Target, the disulphide bond corrector protein DsbC from Bacteroidota: MKRIILLIILVQTTVASFAQNNHPVSWKLSSELIAPLTYQIKLHAVVKAPYHIYPQGAAGGMGMPTEFLFVQDDNVEFVGEMTEKGEEQKEGESLAYYAKGVTFTQTLKLKSERKTTVAFTVKYMACTNQMCLPPIAKDFTLDLADKTKTINEIDTIKPNNSPKPTDMQKTLP

Starting design, an 80-residue minibinder: RRIIRRIIRRIIRIIIKKFLRPMQDQFDKQWQELQKKMLELQKQQQQNPQPNQQIQQTQQKFKTLMKKMLILQKLMRRLQ

The site comprises target loops G61–M64 and N129–P135, loop residue M125, and strand residues including K123, I136, A137 and D139. Binder helix 1 meets it with W31, Q35 and M38, and helix 2 with F62, M66, M69, L70, Q73 and R77. Each mutant derives from the best design so far, called the template. All structures are computed, so every effect on binding is a prediction rather than a measurement.

## Mutant 1

With W31->I, M66->L and R77->T, predicted affinity falls sharply, and no reliable complex emerges. In the template, W31 lies against target M125 and C132–P135, M66 against target M64, M125 and P135, and R77 pairs with target D139. Losing the broad indole and its hydrogen bond to target C132 is a plausible cause, though not an isolated one.

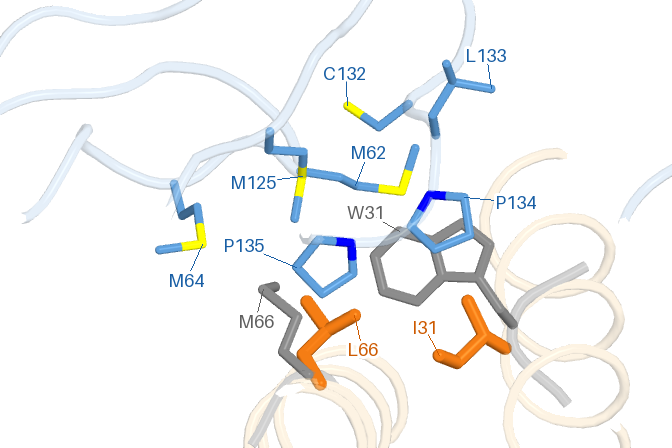
W31->I and M66->L on the template pose near target M125 and C132–P135, with old side chains gray, new ones orange and target residues blue. Each close-up shows one of several predicted models, with close polar atoms joined by dashes; the text goes by what most predictions agree on, which may be fewer bonds.

## Mutant 2

R21->K with Q73->R has a strongly negative predicted effect, leaving the binder's placement uncertain. R21 has no stable target contact, whereas Q73 hydrogen-bonds to the backbone of target P135 and A137. A longer, charged arginine may be unable to reproduce the amide's geometry.

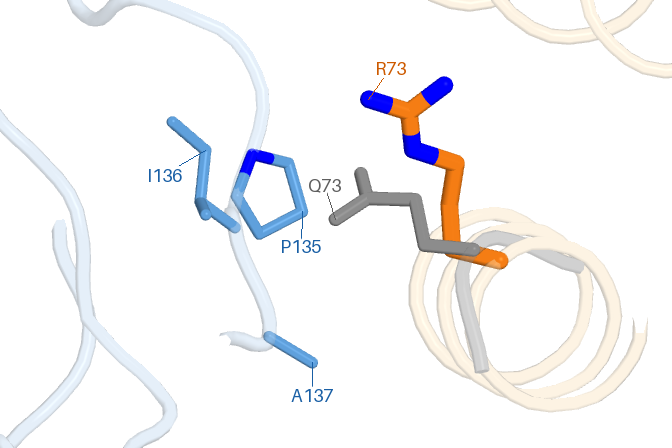
Q73->R on the template pose, beside target P135, I136 and A137.

## Mutant 3

Combining K29->I, Q35->L and R77->W makes predicted affinity fall steeply, and no dependable binding mode is found. K29 is outside the interface, but leucine cannot keep Q35's hydrogen bond to target C132, nor tryptophan R77's salt bridge to target D139. Their shares of the loss cannot be separated.

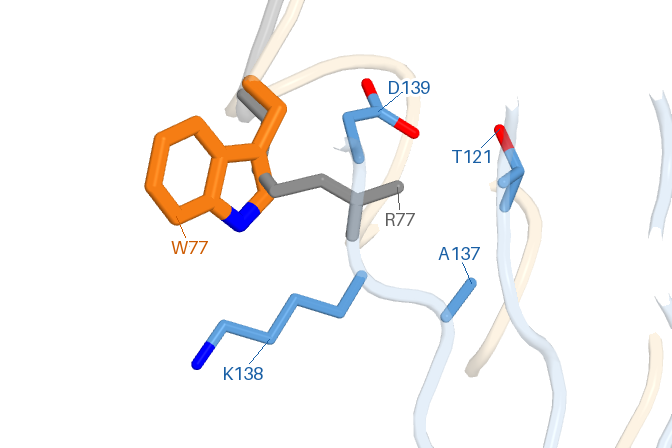
R77->W on the template pose, near target A137, K138 and D139.

## Mutant 4

For D28->S and Q73->I, the predicted effect is strongly negative, with no trustworthy placement. D28 only grazes target P134. The likelier cause is isoleucine at 73, whose side chain cannot hydrogen-bond to the target backbone.

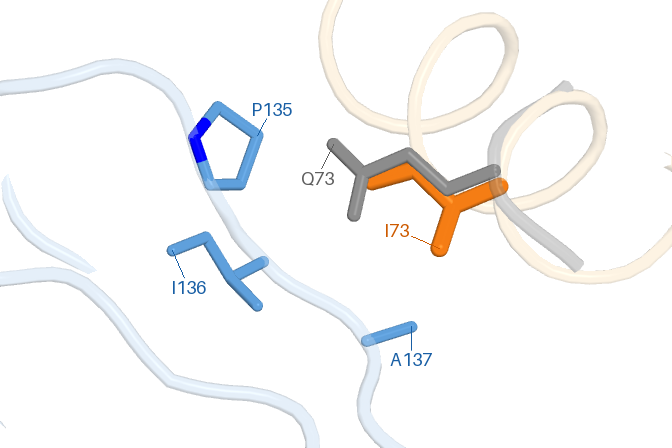
Q73->I on the template pose, alongside target P135–A137.

## Mutant 5

With D28->M, Q32->L and R77->L, predicted affinity falls. M28 gains packing against target V15 and P134, L32 brushes target Q12, and Q73 adds target I136. L77 gives up arginine's contacts with target A137–D139. This mix of gains and losses does not identify a single cause.

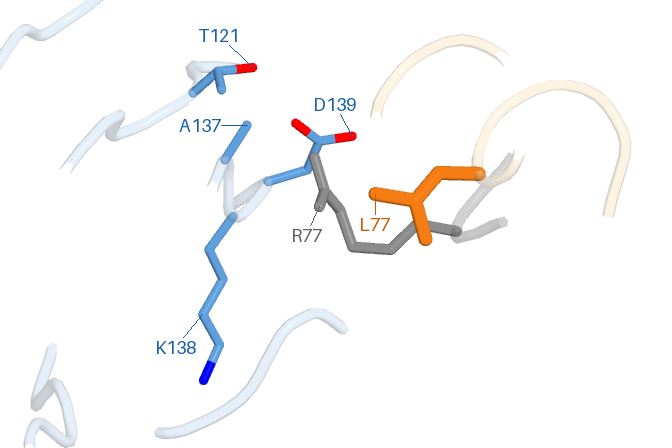
R77->L near target T121 and A137–D139.

## Mutant 6

F62->V and R77->A leave predicted affinity about level, and the template stays. In a shifted pose, V62 still meets target M62, W31 now does too, and A77 has no lasting contact. The salt bridge to target D139 appears dispensable in this setting.

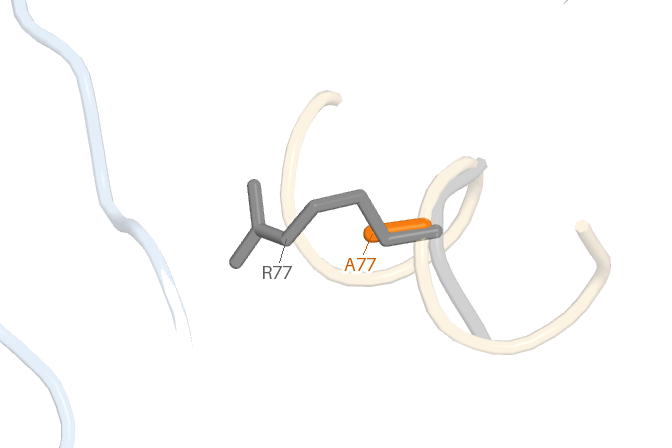
R77->A, with the template superimposed on the new pose.

## Mutant 7

The predicted effect of D28->Y with Q35->R is strongly negative, and the complex cannot be modeled with confidence. Q35 normally sits among target M62, M131 and C132, bonding to the C132 backbone. Arginine may be too long for that space, although tyrosine near target P134 could also interfere.

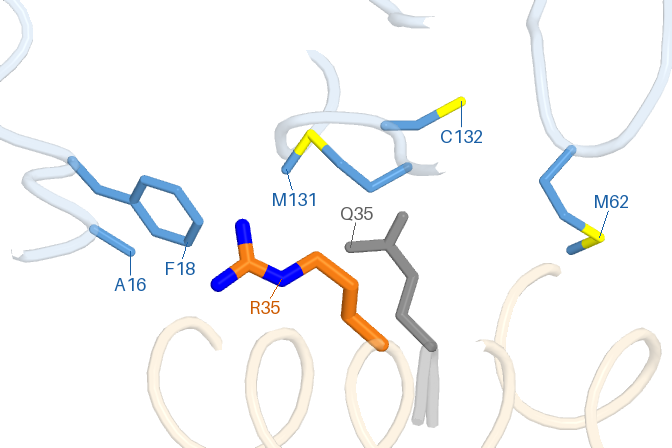
Q35->R with target M62, M131 and C132.

## Mutant 8

With Q26->E, Q35->N and M66->I, predicted affinity rises, and all three substitutions enter the template. The pose shifts, with E26 remaining off the interface. The shorter N35 retains the hydrogen bond to target C132 while shedding glutamine's packing. I66 keeps target M125 and P135 but leaves target M64. These compact side chains may seat the helices better, but none can be credited alone.

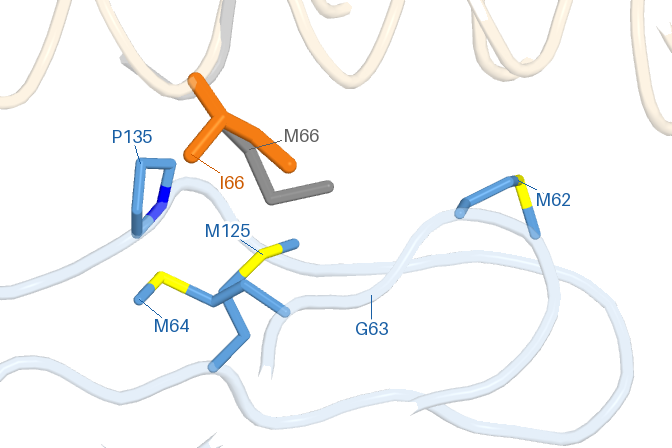
M66->I near target M64, M125 and P135, with the previous template on the new pose.

## Mutant 9

R5->M, R9->Q and L70->M together have a negative predicted effect. Positions 5 and 9 do not engage the target. L70 rests on target M64 and P135, whereas M70 leaves M64 and reaches target K123, I136 and A137. Broader contact seemingly does not compensate for leucine's fit.

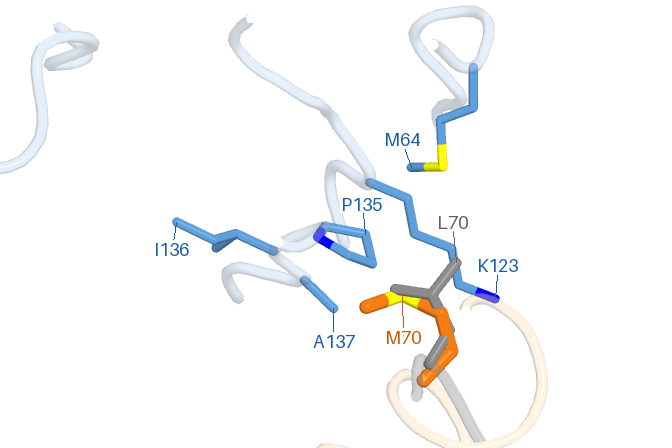
L70->M among target M64, K123 and P135–A137.

## Mutant 10

After Q59->Y, F62->I and L70->I, predicted affinity falls markedly. In the altered pose, Y59 only skims target G61, I62 stays on target M62, and I70 exchanges target M64 for K123. Poorer packing along the target's G61–M64 loop may contribute.

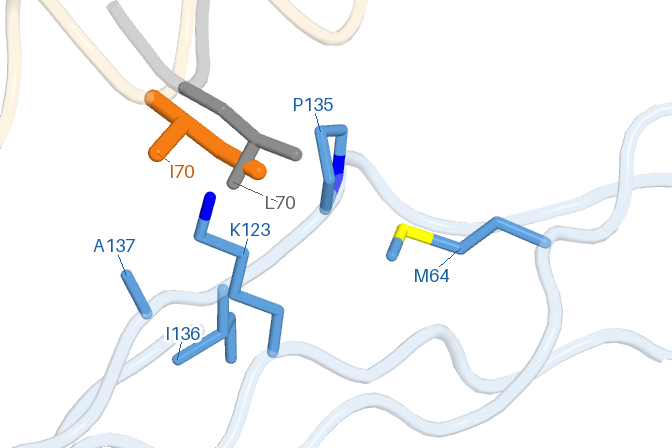
L70->I near target M64, K123 and P135.

## Mutant 11

I3->R and Q59->E have a positive predicted effect, and both join the template. E59 lies against target G61 as glutamine did, and position 3 remains without a stable partner. The contacts do not explain the gain.

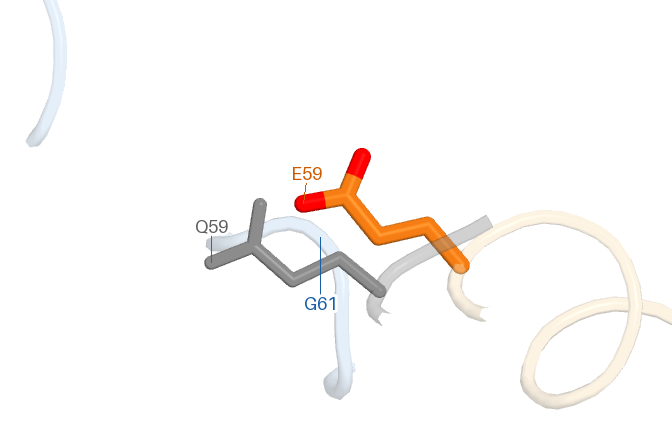
Q59->E beside target G61.

## Mutant 12

With W31->M, M69->F and Q73->L, predicted affinity falls sharply, and no convincing complex forms. The mutant removes the indole and amide that hydrogen-bond to the target backbone, and puts a rigid ring where M69 covers target P134 and P135. Any of these changes could be responsible.

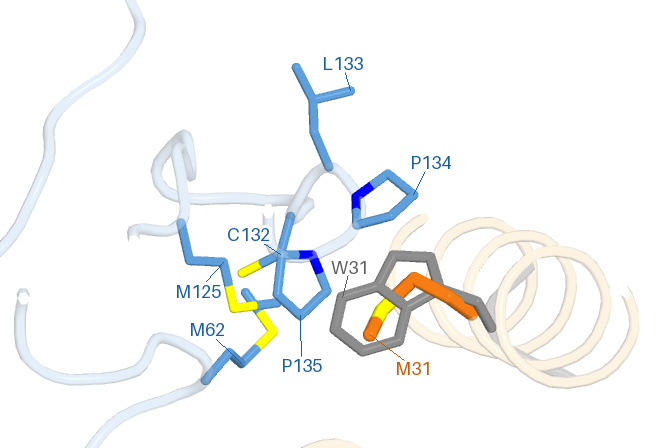
W31->M with target M62, M125 and C132–P135.

## Mutant 13

F62->E, L70->Y and R77->T give a strongly negative predicted effect. E62 places a charge against hydrophobic target M62, Y70 trades target M64 for K123, I136 and A137, and T77 loses the salt bridge. The binder moves, separating E59 from target G61 and I66 from target M125. The added charge or bulk may disturb this nonpolar patch.

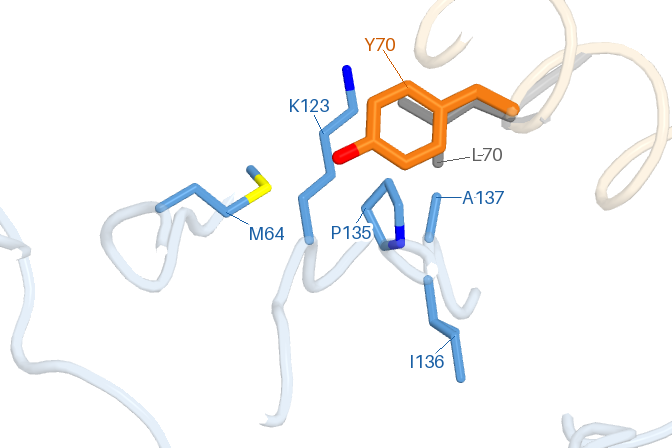
L70->Y near target M64, K123 and P135–A137, with the template on the new pose.

## Mutant 14

The predicted effect of F62->M, K74->D and R78->A is roughly neutral, so none is kept. The new methionine still contacts target M62, D74 forms a salt bridge with target K123, and A78 stays clear. As the pose shifts, Q73 gains target I136 and W31 loses target P135, changes that may offset one another.

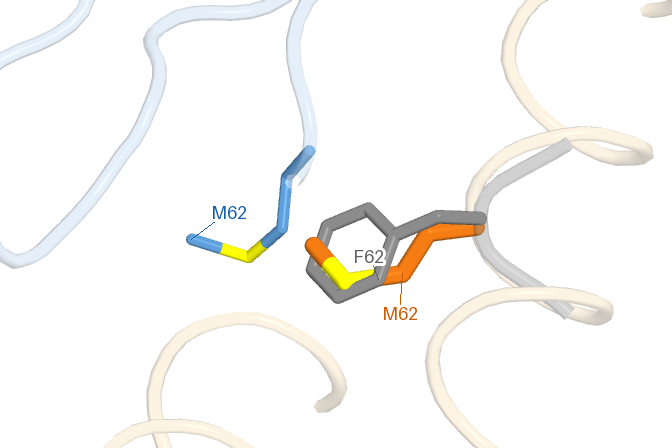
Binder F62->M against target M62, with the template on the new pose.

## Mutant 15

M69->I with L75->Q leaves predicted affinity essentially unchanged, and the template is retained. I69 holds target P135 but not P134, while position 75 is off the interface. A shorter hydrophobic residue thus appears acceptable at 69.

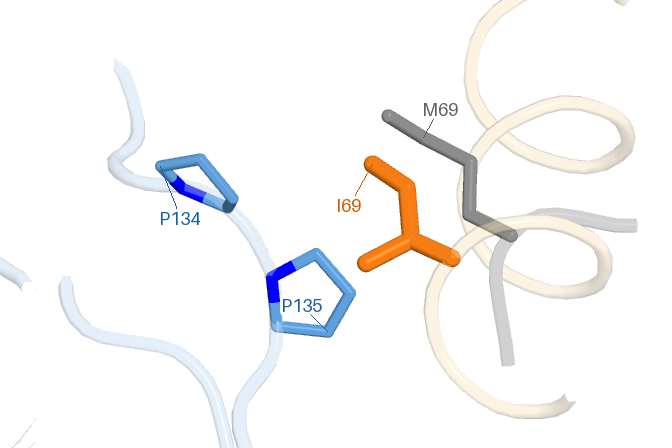
M69->I beside target P134 and P135.

## Mutant 16

With F62->T and R77->L, predicted affinity holds about steady, and neither is adopted. T62 retains target M62, which W31 and N35 now also touch, and L70 adds target I136. This packing may balance the loss of R77's salt bridge and of E59's contact with target G61.

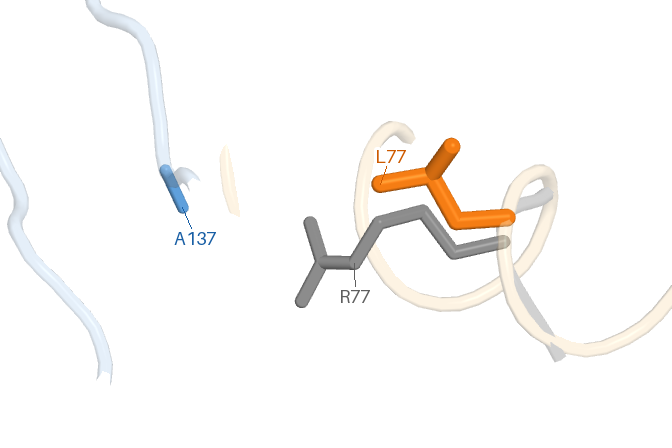
R77->L near target A137, with the template on the new pose.

## Mutant 17

M38->N, Q42->N and E59->P make predicted affinity fall steeply. The pose changes: polar N38 meets target M62, N42 loses glutamine's glancing contacts, and P59 moves from target G61 to M62. Proline may distort helix 2, and asparagine is probably a poorer partner for the target methionine.

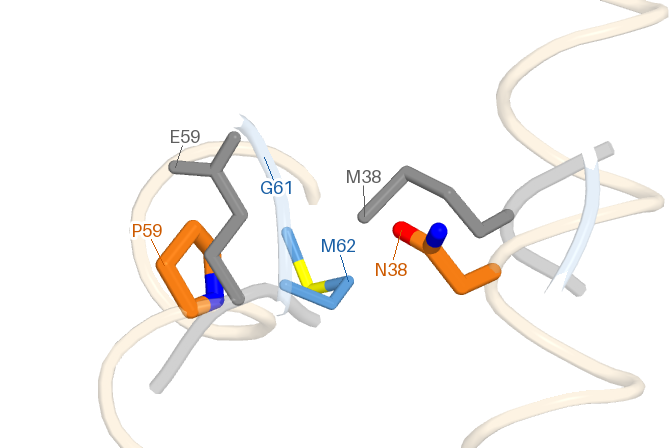
M38->N and E59->P with target G61 and M62.

## Mutant 18

For L70->Q, L75->Q and R78->Y, the predicted effect is negative. Positions 75 and 78 make no stable contact. Q70 loses target P135 and only grazes target M64 and K123, while Q73 loses its bond to target A137. Leucine's packing may therefore help position the nearby amide.

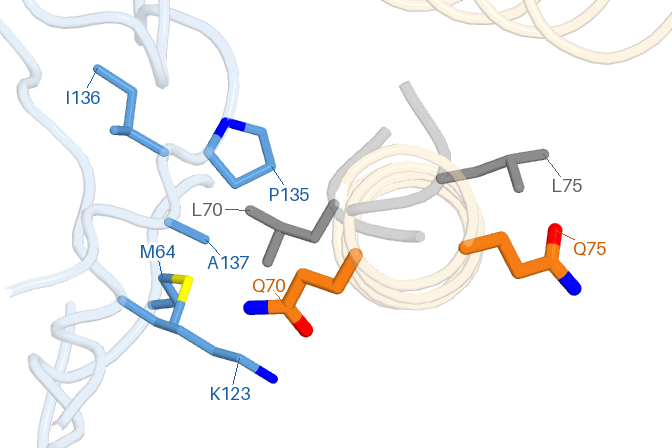
L70->Q and L75->Q, shown with target M64, K123 and P135–A137.

## Final design and target preferences

The best design overall is mutant 11: RRRIRRIIRRIIRIIIKKFLRPMQDEFDKQWQELNKKMLELQKQQQQNPQPNQQIQQTEQKFKTLIKKMLILQKLMRRLQ

It carries I3->R, Q26->E, Q35->N, Q59->E and M66->I. Its interface is modeled with confidence, and its predicted affinity is far above that of the starting design.

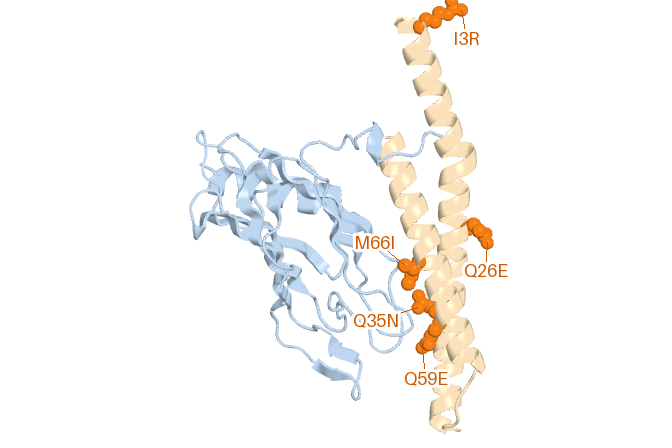
The final complex, with the target pale blue, the binder pale orange and side chains that differ from the start as orange spheres.

The predictions favor a hydrophobic center flanked by hydrogen bonds to the target backbone. On helix 1, W31 covers target M125 and C132–P135, and both it and a small amide at 35 bond to target C132. On helix 2, Q73 bonds to target P135 and A137. Between them, nonpolar I66, M69 and L70 surround target P135, with L70 also reaching target M64. Binder M38 and F62 meet target M62, and E59 rests on target G61.

Position 62 accepts valine, methionine or threonine in the combinations tried, 69 accepts isoleucine, and the R77 salt bridge appears optional. Although every mutant combines substitutions, the predictions argue against replacing W31, Q73 or L70, against leucine or arginine at 35, and more tentatively against asparagine at 38, proline at 59 or glutamate at 62.